Mutating a minibinder against an iridovirus RNA polymerase subunit

The target was the putative DNA-directed RNA polymerase subunit 454R from Iridoviridae: MFSKSYQITKEMYEARGWQIIKEDELTILAKVNSRENTNPEFAIAKFIKTTQEIKSPPLSQIIDFSSNEYVCVTIICDGSITTNVKKIEQTTKGKVEIFHNKDLQMNITKYHLQPLFNKLLDEEAKDFKKKYIKCKIENGKKIILQSFPSMSKSDPIARFFKYQSGDVIKITNKDGFVSYRIVK

The starting design was a 66-residue minibinder: SRREELRRAYRELAELRARFARLEAEYREAYRRDPGGVARLKDLDDRLTEVALQILEVFERIRELQ

In silico complex, binder last:
């Protein structure tokens, strides 16, 4: 049932720079980027078959998996994702992410015409914003002169890489043209 | 008092988990009795979601205190 989304989830974790350390039938465990001077942090993916008898099986399972051990919990389910379940994802601010099985049937970064996406490092992003986010003083107030091109956190690419608001994304097209987006 | 705050957080978690379990049982019974009772089932699902969010907030508080 989940064989394809299982594979795509592994590719997704690896594209985020996470190291797969354990694989079970319906579980993937990964080590998230850790600095040399900090304890390792872990992410877990769980593949959950929804039963027809209980409308909200993801809620109890989300609670069970969301105890304090993981910095990220990825839930892949085969039932409909209700607005209440989406509210859980939104409220946890990236700790809990929820995909339908159908959302992970292809690695969207490997489409023939897809550009290359790179997140700028923190200092690089800071310098970029300082240089390219323009303001002017109008009637004693700072006005941002232009909305910089953006990418929504809901964008499938942003979800795949787990980009956060404020991240600066460098996009390199196949022809070598480079453009940038700020995640909102 | 950090230990005291942790004790309060765990007590709150236990109360919320008990409330979640009771609502879940109520949902199962309502579904068994009338699976087409959309308004009642939606109301229970909304209440379950609210309690779940509270539990997740308490998990975060516990992590911050440790």
């Amino acid at each position: 049932m989940f064989s394809k989304s299982y594979q795509i989830t592994k590719e997704m974790y690896e594209a985020r720079g996470w190291q797969i350390i354990k694989e079970d039938e319906l579980t993937i465990l990964a080590k998230v980027n850790s600095r040399e001077n900090t304890n390792p942090e872990f992410a877990i993916a769980k593949f959950i078959k929804t039963t027809q008898e209980i409308k909200s099986p993801p809620l109890s399972q989300i609670i069970d998996f969301s105890s304090n051990e993981y910095v990220c919990v990825t839930i892949i389910c085969d039932g409909s994702i209700t607005t209440n379940v989406k509210k859980i994802e939104q409220t946890t601010k990236g700790k809990v992410e929820i995909f339908h099985n159908k959302d992970l049937q292809m690695n969207i970064t490997k489409y023939h015409l897809q550009p290359l996406f790179n997140k700028l490092l923190d200092e690089e992003a800071k310098d970029f914003k300082k240089k390219y986010i323009k303001c002017k003083i109008e009637n004693g107030k700072k006005i941002i002169l232009q909305s910089f091109p953006s990418m929504s956190k809901s964008d499938p690419i942003a979800r795949f890489f787990k980009y956060q608001s404020g991240d600066v994304i460098k996009i390199t097209n196949k022809d070598g043209f480079v453009s940038y987006r700020i995640v909102k | 008092s950090r230990r005291e705050e942790l004790r309060r957080a765990y007590r709150e978690l236990a109360e919320l988990r008990a409330r979640f379990a009771r609502l879940e049982a109520e949902y199962r019974e309502a579904y068994r009795r009338d699976p087409g009772g959309v308004a009642r089932l939606k109301d229970l699902d909304d209440r379950l979601t609210e309690v779940a969010l509270q539990i997740l907030e308490v998990f975060e508080r516990i992590r911050e205190l440790q």

Its two helices covered a mostly helical site, where the target's hydrophobic Ile54, Leu59, Ile63 and Ile88 lay among polar residues such as Glu53, Asn84 and Thr91. Every structure and outcome here was computed, with nothing measured in a laboratory. All mutations were made in the binder.

1. The mutations p.Thr49Ile + p.Phe59Tyr replaced a threonine hydrogen-bonded to target Asn84 and a phenylalanine resting on target Ile63, Ser66 and Ser67. In this mutant, predicted binding was preserved, and the starting design was retained. Ile49 met target Ser56, Leu59 and Asn84, while Tyr59 kept the old ring's partners. The pose shifted, and new packing may have offset the lost hydrogen bonds to Asn84.

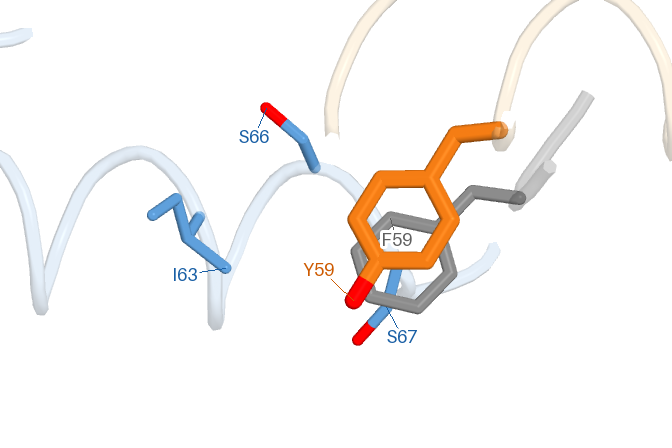
The p.Phe59Tyr mutation beside target Ile63, Ser66 and Ser67, with the old side chain gray, the new one orange and target residues blue. Dashes in these pictures mark polar contacts in a single prediction; some don't hold up in repeat predictions, and the text doesn't count them.

2. Before p.Tyr31His + p.Leu53Met + p.Gln66Gly, the tyrosine touched target Glu53, the leucine lay against target Lys87, Ile88 and Thr91, and the glutamine hydrogen-bonded to target Asn68. Binding was expected to stay level with the best design so far. His31 bonded to Glu53's backbone, Met53 kept only Thr91, and Gly66 made no lasting contact, so gains and losses perhaps cancelled.

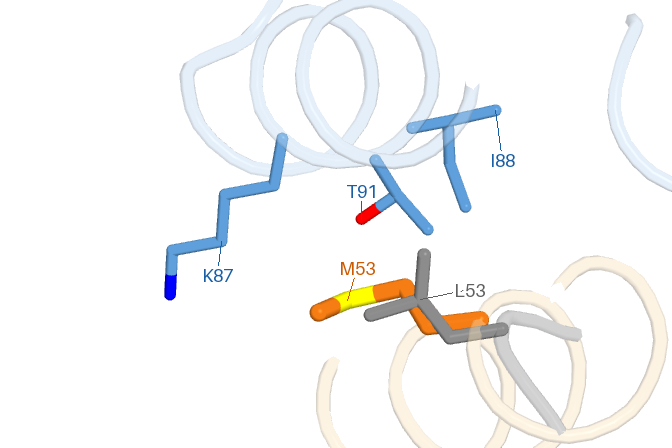
The p.Leu53Met mutation beside target Lys87, Ile88 and Thr91.

3. The mutations p.Arg17Phe + p.Leu56Ala + p.Arg63Asn replaced, respectively, a salt-bridge partner of target Asp64, a leucine grazing target Ser66, Ile88 and Thr92, and an arginine touching target Asn68 near Lys95. The computed verdict was strongly unfavorable. No reliable pose emerged, and no single mutation could be blamed.

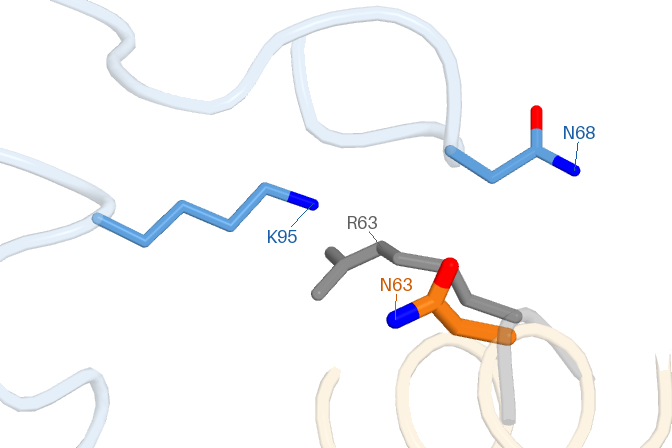
The p.Arg63Asn mutation, overlaid on the earlier pose, near target Asn68 and Lys95.

4. With p.Tyr27Trp + p.Leu53Arg, the residues exchanged were a tyrosine against target Ile54 and the leucine against target Lys87, Ile88 and Thr91. The binder's modelled affinity slipped, and its placement became uncertain. Repulsion between the arginine and Lys87 was one possible cause, and tryptophan's bulk another.

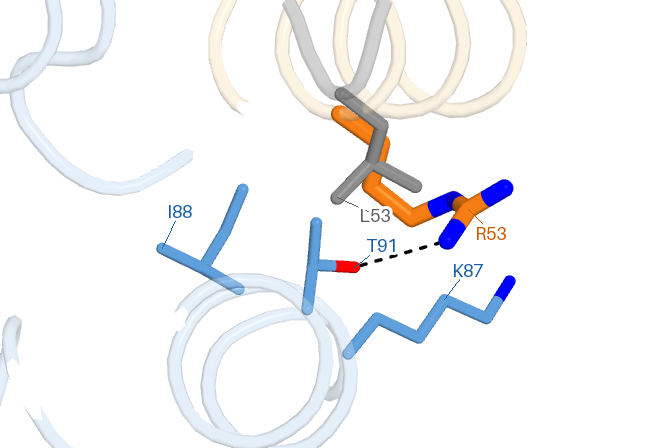
The p.Leu53Arg mutation beside target Lys87, Ile88 and Thr91.

5. The pair p.Leu53Ile + p.Phe59Gln changed that same leucine and the ring covering target Ile63, Ser66 and Ser67. It appeared to have little effect on predicted binding. The isoleucine kept only target Thr91 and the glutamine only target Ser67, suggesting that neither original side chain was essential.

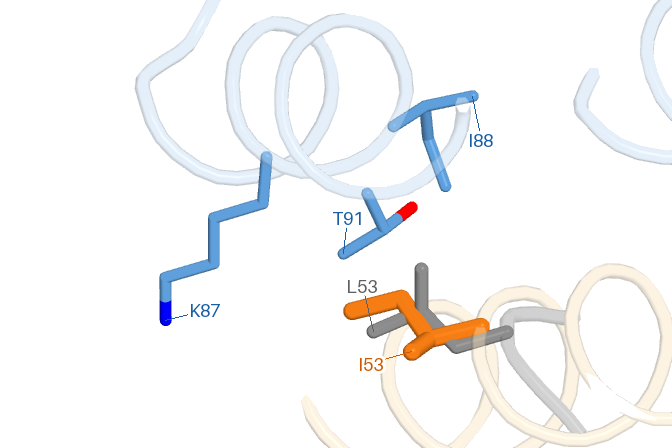
The p.Leu53Ile mutation beside target Lys87, Ile88 and Thr91.

6. In p.Lys42Thr + p.Leu53Gln, a lysine with no stable target contact changed along with the leucine on target Lys87, Ile88 and Thr91. Afterwards, computed affinity was about the same. Thr42 stayed unengaged, while Gln53 hydrogen-bonded to target Thr91, possibly compensating for lost packing.

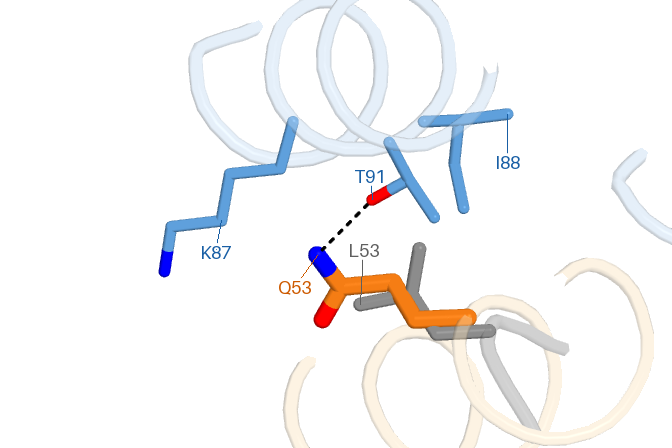
The p.Leu53Gln mutation beside target Lys87, Ile88 and Thr91.

7. The mutations p.Ala52Leu + p.Phe59Ser altered two residues that both rested on target Ile63. Predicted binding of this mutant was diminished, and no dependable pose was found. Leucine may have crowded a space suited to alanine, or serine may have left Ile63 too exposed.

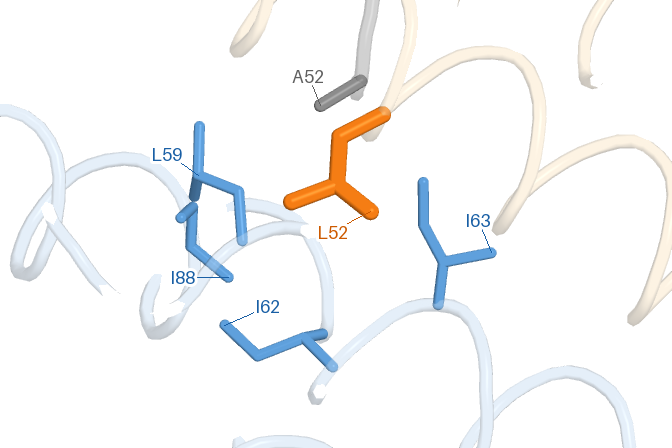
The p.Ala52Leu mutation among target Leu59, Ile62, Ile63 and Ile88.

8. The pair p.Arg47Gln + p.Leu53Tyr replaced an arginine without a steady target partner and the leucine on target Lys87, Ile88 and Thr91. Binding was expected to decrease sharply relative to the best design so far. The new contacts were uncertain, but tyrosine's large ring seemed the likelier cause, since only its position had engaged the target.

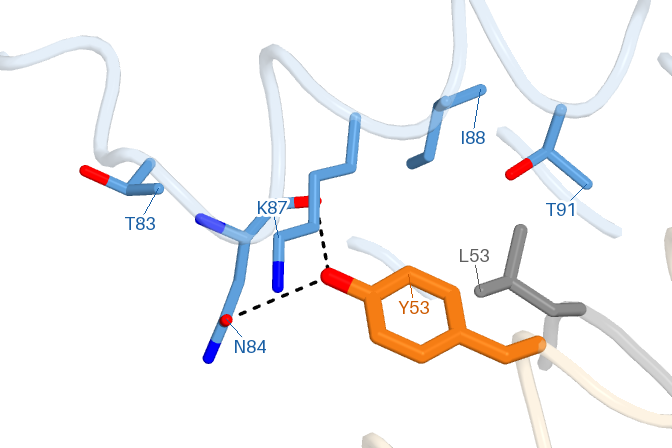
The p.Leu53Tyr mutation near target Asn84, Lys87, Ile88 and Thr91.

9. In p.Leu53Tyr + p.Leu56Lys, the same tyrosine mutation accompanied a change to the leucine skimming target Ser66, Ile88 and Thr92. The predicted verdict was very unfavorable, with no trustworthy pose. This deepened the suspicion of tyrosine, although a charge near hydrophobic Ile88 could also have been costly.

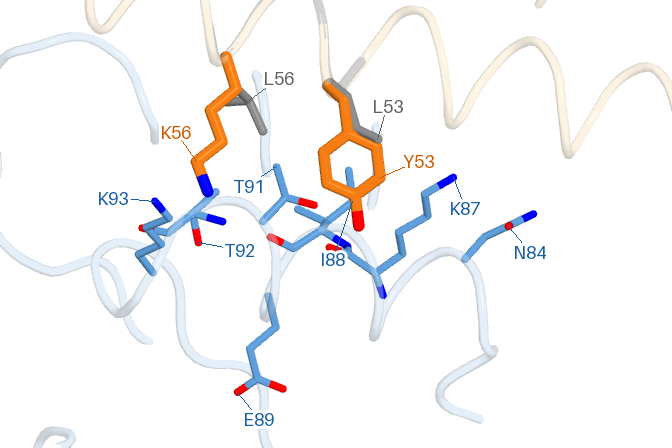
The p.Leu53Tyr + p.Leu56Lys mutations, overlaid on the earlier pose, near target Lys87, Ile88, Thr91 and Thr92.

10. Before p.Thr49Ile + p.Leu53His + p.Glu60Val, the threonine hydrogen-bonded to target Asn84, the leucine touched target Lys87, Ile88 and Thr91, and the glutamate had no stable partner. Modelled affinity climbed steeply, and this became the best design so far. In a shifted pose, Ile49 nestled against target Leu59, Asn84 and Val85, and Val60 reached target Thr92 and Lys93. His53 lay on target Lys87 and Ile88 while hydrogen-bonding to Thr91 and the backbone of Asn84. Together these contacts plausibly outweighed the lost bonds from binder Asp45, Asp46 and Thr49 to Asn84, though no mutation's share was isolated.

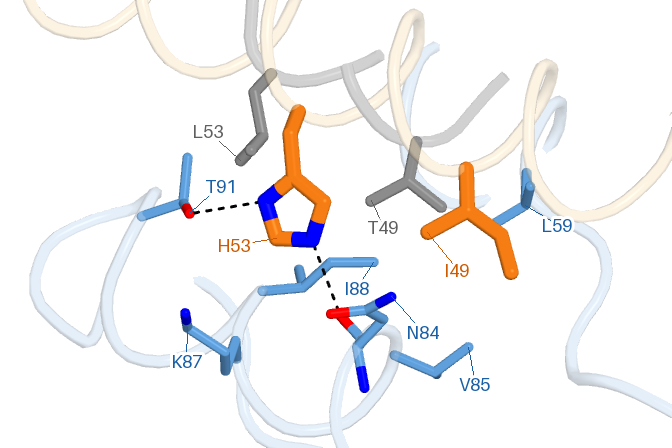
The p.Thr49Ile + p.Leu53His mutations with target Leu59, Asn84, Val85, Lys87, Ile88 and Thr91.

11. On that new background, p.Glu24Gln + p.Arg63Trp replaced a glutamate brushing target Ser60 and an arginine near the like-charged target Lys95. The pair appeared to impair predicted binding severely. The binder adopted a different pose, with Trp63 on target Ile62 and Gln24 grazing target Asn39. Any relief of repulsion apparently failed to repay the loss of the earlier arrangement.

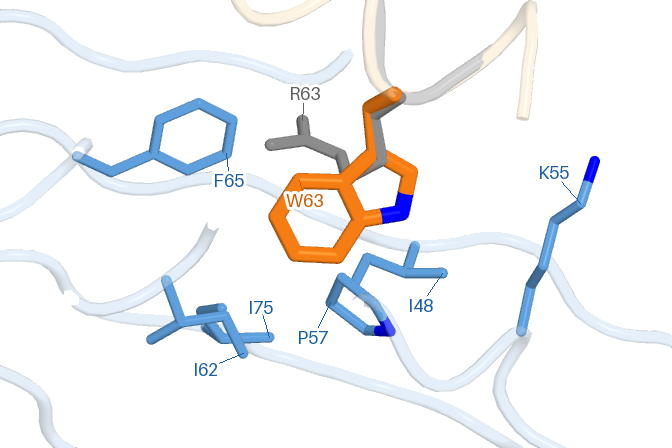
The p.Arg63Trp mutation, with the old binder overlaid on the new pose, near target Ile48, Ile62, Phe65 and Ile75.

12. The mutations p.Glu5Ala + p.Glu24Gln + p.Val60Arg changed an unengaged glutamate, the glutamate brushing target Ser60 and the valine on target Thr92 and Lys93. Computed affinity was much lower afterwards, and the pose was unresolved. Arginine may have repelled Lys93, but p.Glu24Gln, shared with the previous trial, was also suspect.

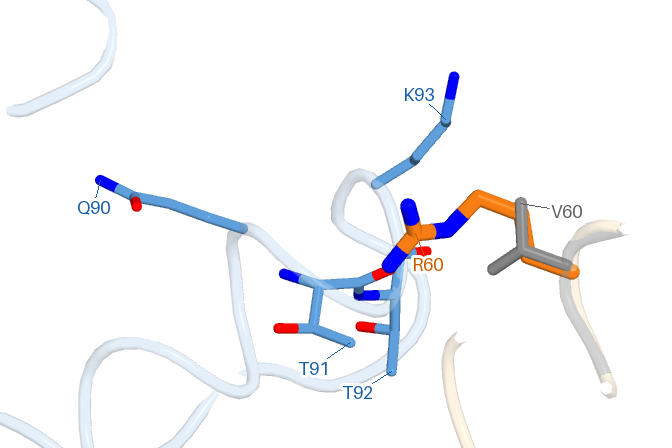
The p.Val60Arg mutation, overlaid on the earlier pose, near target Thr92 and Lys93.

13. Before p.Ala52Tyr + p.Glu57Gln, the alanine sat against target Leu59 and Ile63, and the glutamate against target Thr91. The mutant's predicted binding was greatly diminished, and it could not be placed reliably. As in trial 7, a larger residue at binder position 52 may not have fitted, though neither trial tested this alone.

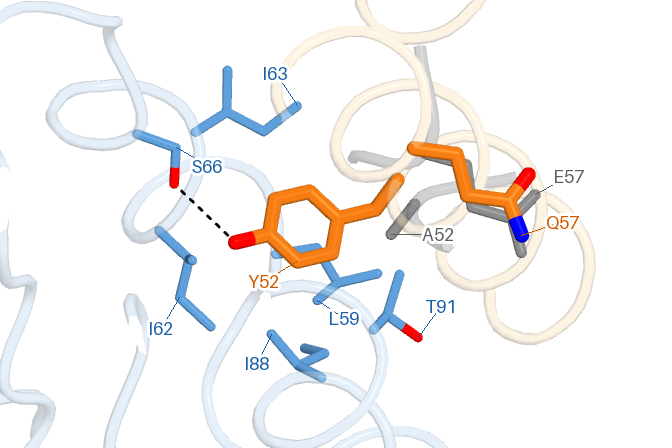
The p.Ala52Tyr + p.Glu57Gln mutations near target Leu59, Ile63, Ile88 and Thr91.

14. The pair p.Arg28His + p.Asp45Asn replaced residues that only grazed target Glu53 and Ser56, respectively. Binding was expected to increase, and both mutations joined the best design so far. His28 leaned on Glu53 and hydrogen-bonded to it, whereas Asn45 still scarcely reached Ser56. The contacts pointed to histidine as the likelier contributor, without proving it.

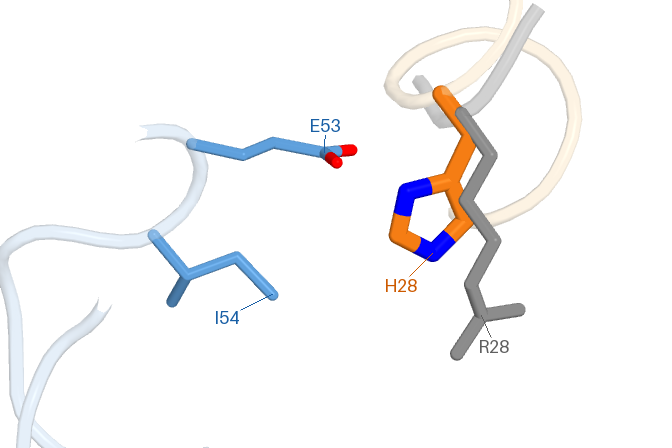
The p.Arg28His mutation beside target Glu53 and Ile54.

15. With p.Glu57Asp + p.Glu64Arg, the residues exchanged were a glutamate against target Thr91 and another salt-bridged to target Lys93. The modelled verdict was strongly unfavorable, leaving no credible pose. Reversing the charge probably turned attraction to Lys93 into repulsion, and the shorter aspartate may have fallen short of Thr91.

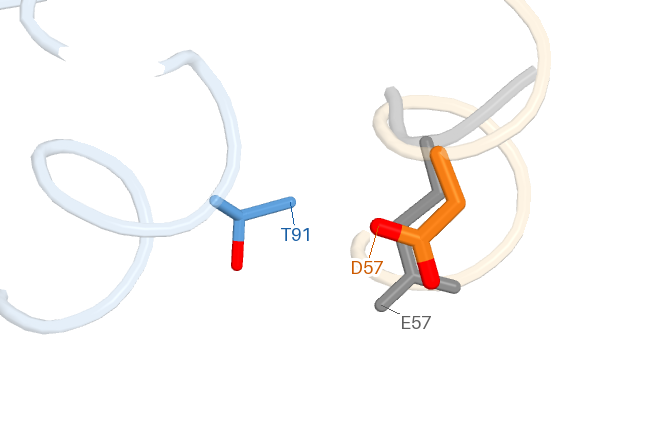
The p.Glu57Asp mutation, overlaid on the earlier pose, beside target Thr91.

16. Before p.Arg17Lys + p.Leu48Met + p.Ile49Gly, the arginine skimmed target Ile63, Asp64 and Ser67, the leucine brushed target Leu59, and the isoleucine pressed on target Leu59, Asn84 and Val85. Predicted affinity slipped. Lys17 made no lasting contact, Met48 still brushed Leu59, and Gly49 hardly reached Leu59 or Asn84. Losing isoleucine's packing, along with glycine's poor helix propensity, was the likeliest explanation.

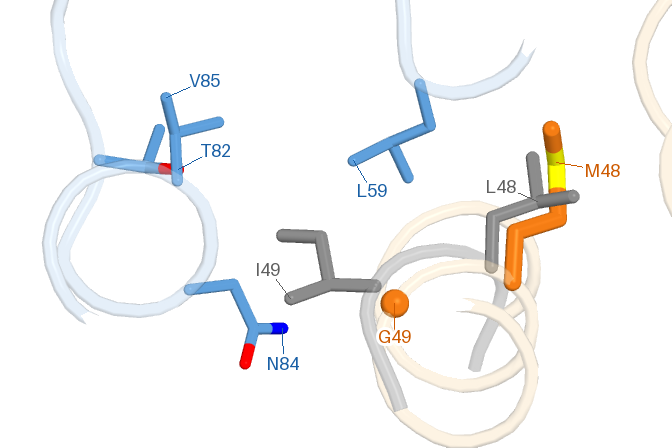
The p.Leu48Met + p.Ile49Gly mutations near target Leu59, Thr82, Asn84 and Val85.

17. The pair p.Glu15Arg + p.Phe59Tyr changed an unengaged glutamate and the ring on target Ile63, Ser66 and Ser67. It appeared to leave computed binding about the same and was not kept. Arg15 found no steady partner and Tyr59 retained only target Ser67, again suggesting a tolerant position.

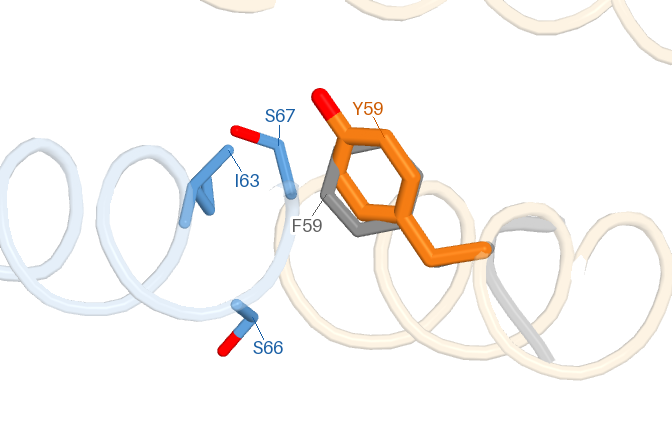
The p.Phe59Tyr mutation beside target Ile63, Ser66 and Ser67.

The best design overall came from trial 14 and carried p.Arg28His + p.Asp45Asn + p.Thr49Ile + p.Leu53His + p.Glu60Val. It had a confidently modelled interface and was predicted to bind far better than the starting design.

Its sequence was: SRREELRRAYRELAELRARFARLEAEYHEAYRRDPGGVARLKDLNDRLIEVAHQILEVFVRIRELQ

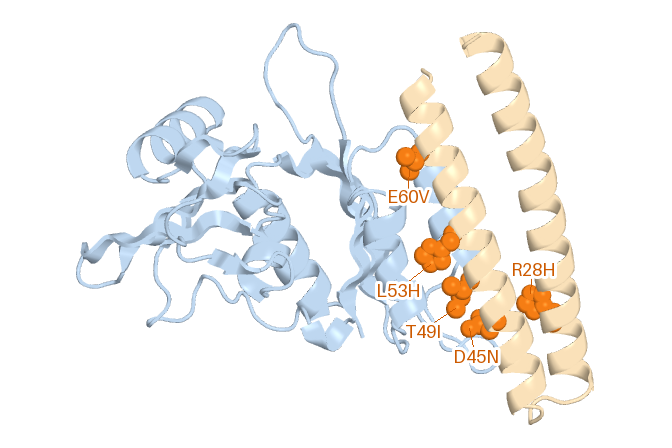
The whole final complex, with the target pale blue, the binder pale orange and side chains differing from the start as orange spheres.

Against this target, the predictions favored a hydrophobic center. Binder Phe20, Ile49, Ala52, Ile55 and Phe59 covered the patch around target Leu59 and Ile63, and binder Leu56 and Val60 extended the packing to target Ile88 and Thr92. Position 52 seemed to need a small side chain, whereas position 59 tolerated tyrosine or glutamine. Around this center, the predictions favored matched polar groups: binder His53 bridging target Asn84 and Thr91, binder Tyr27, His28 and Tyr31 around target Glu53, and binder Glu57 and Glu64 meeting target Thr91 and Lys93.

The binder changes to avoid, all inferred from combined mutations, were bulk at position 52, tyrosine or arginine at 53, glycine at 49, glutamine at 24, and positive charge at 56, 60 or 64, which faced the target's stretch from Lys87 to Lys93.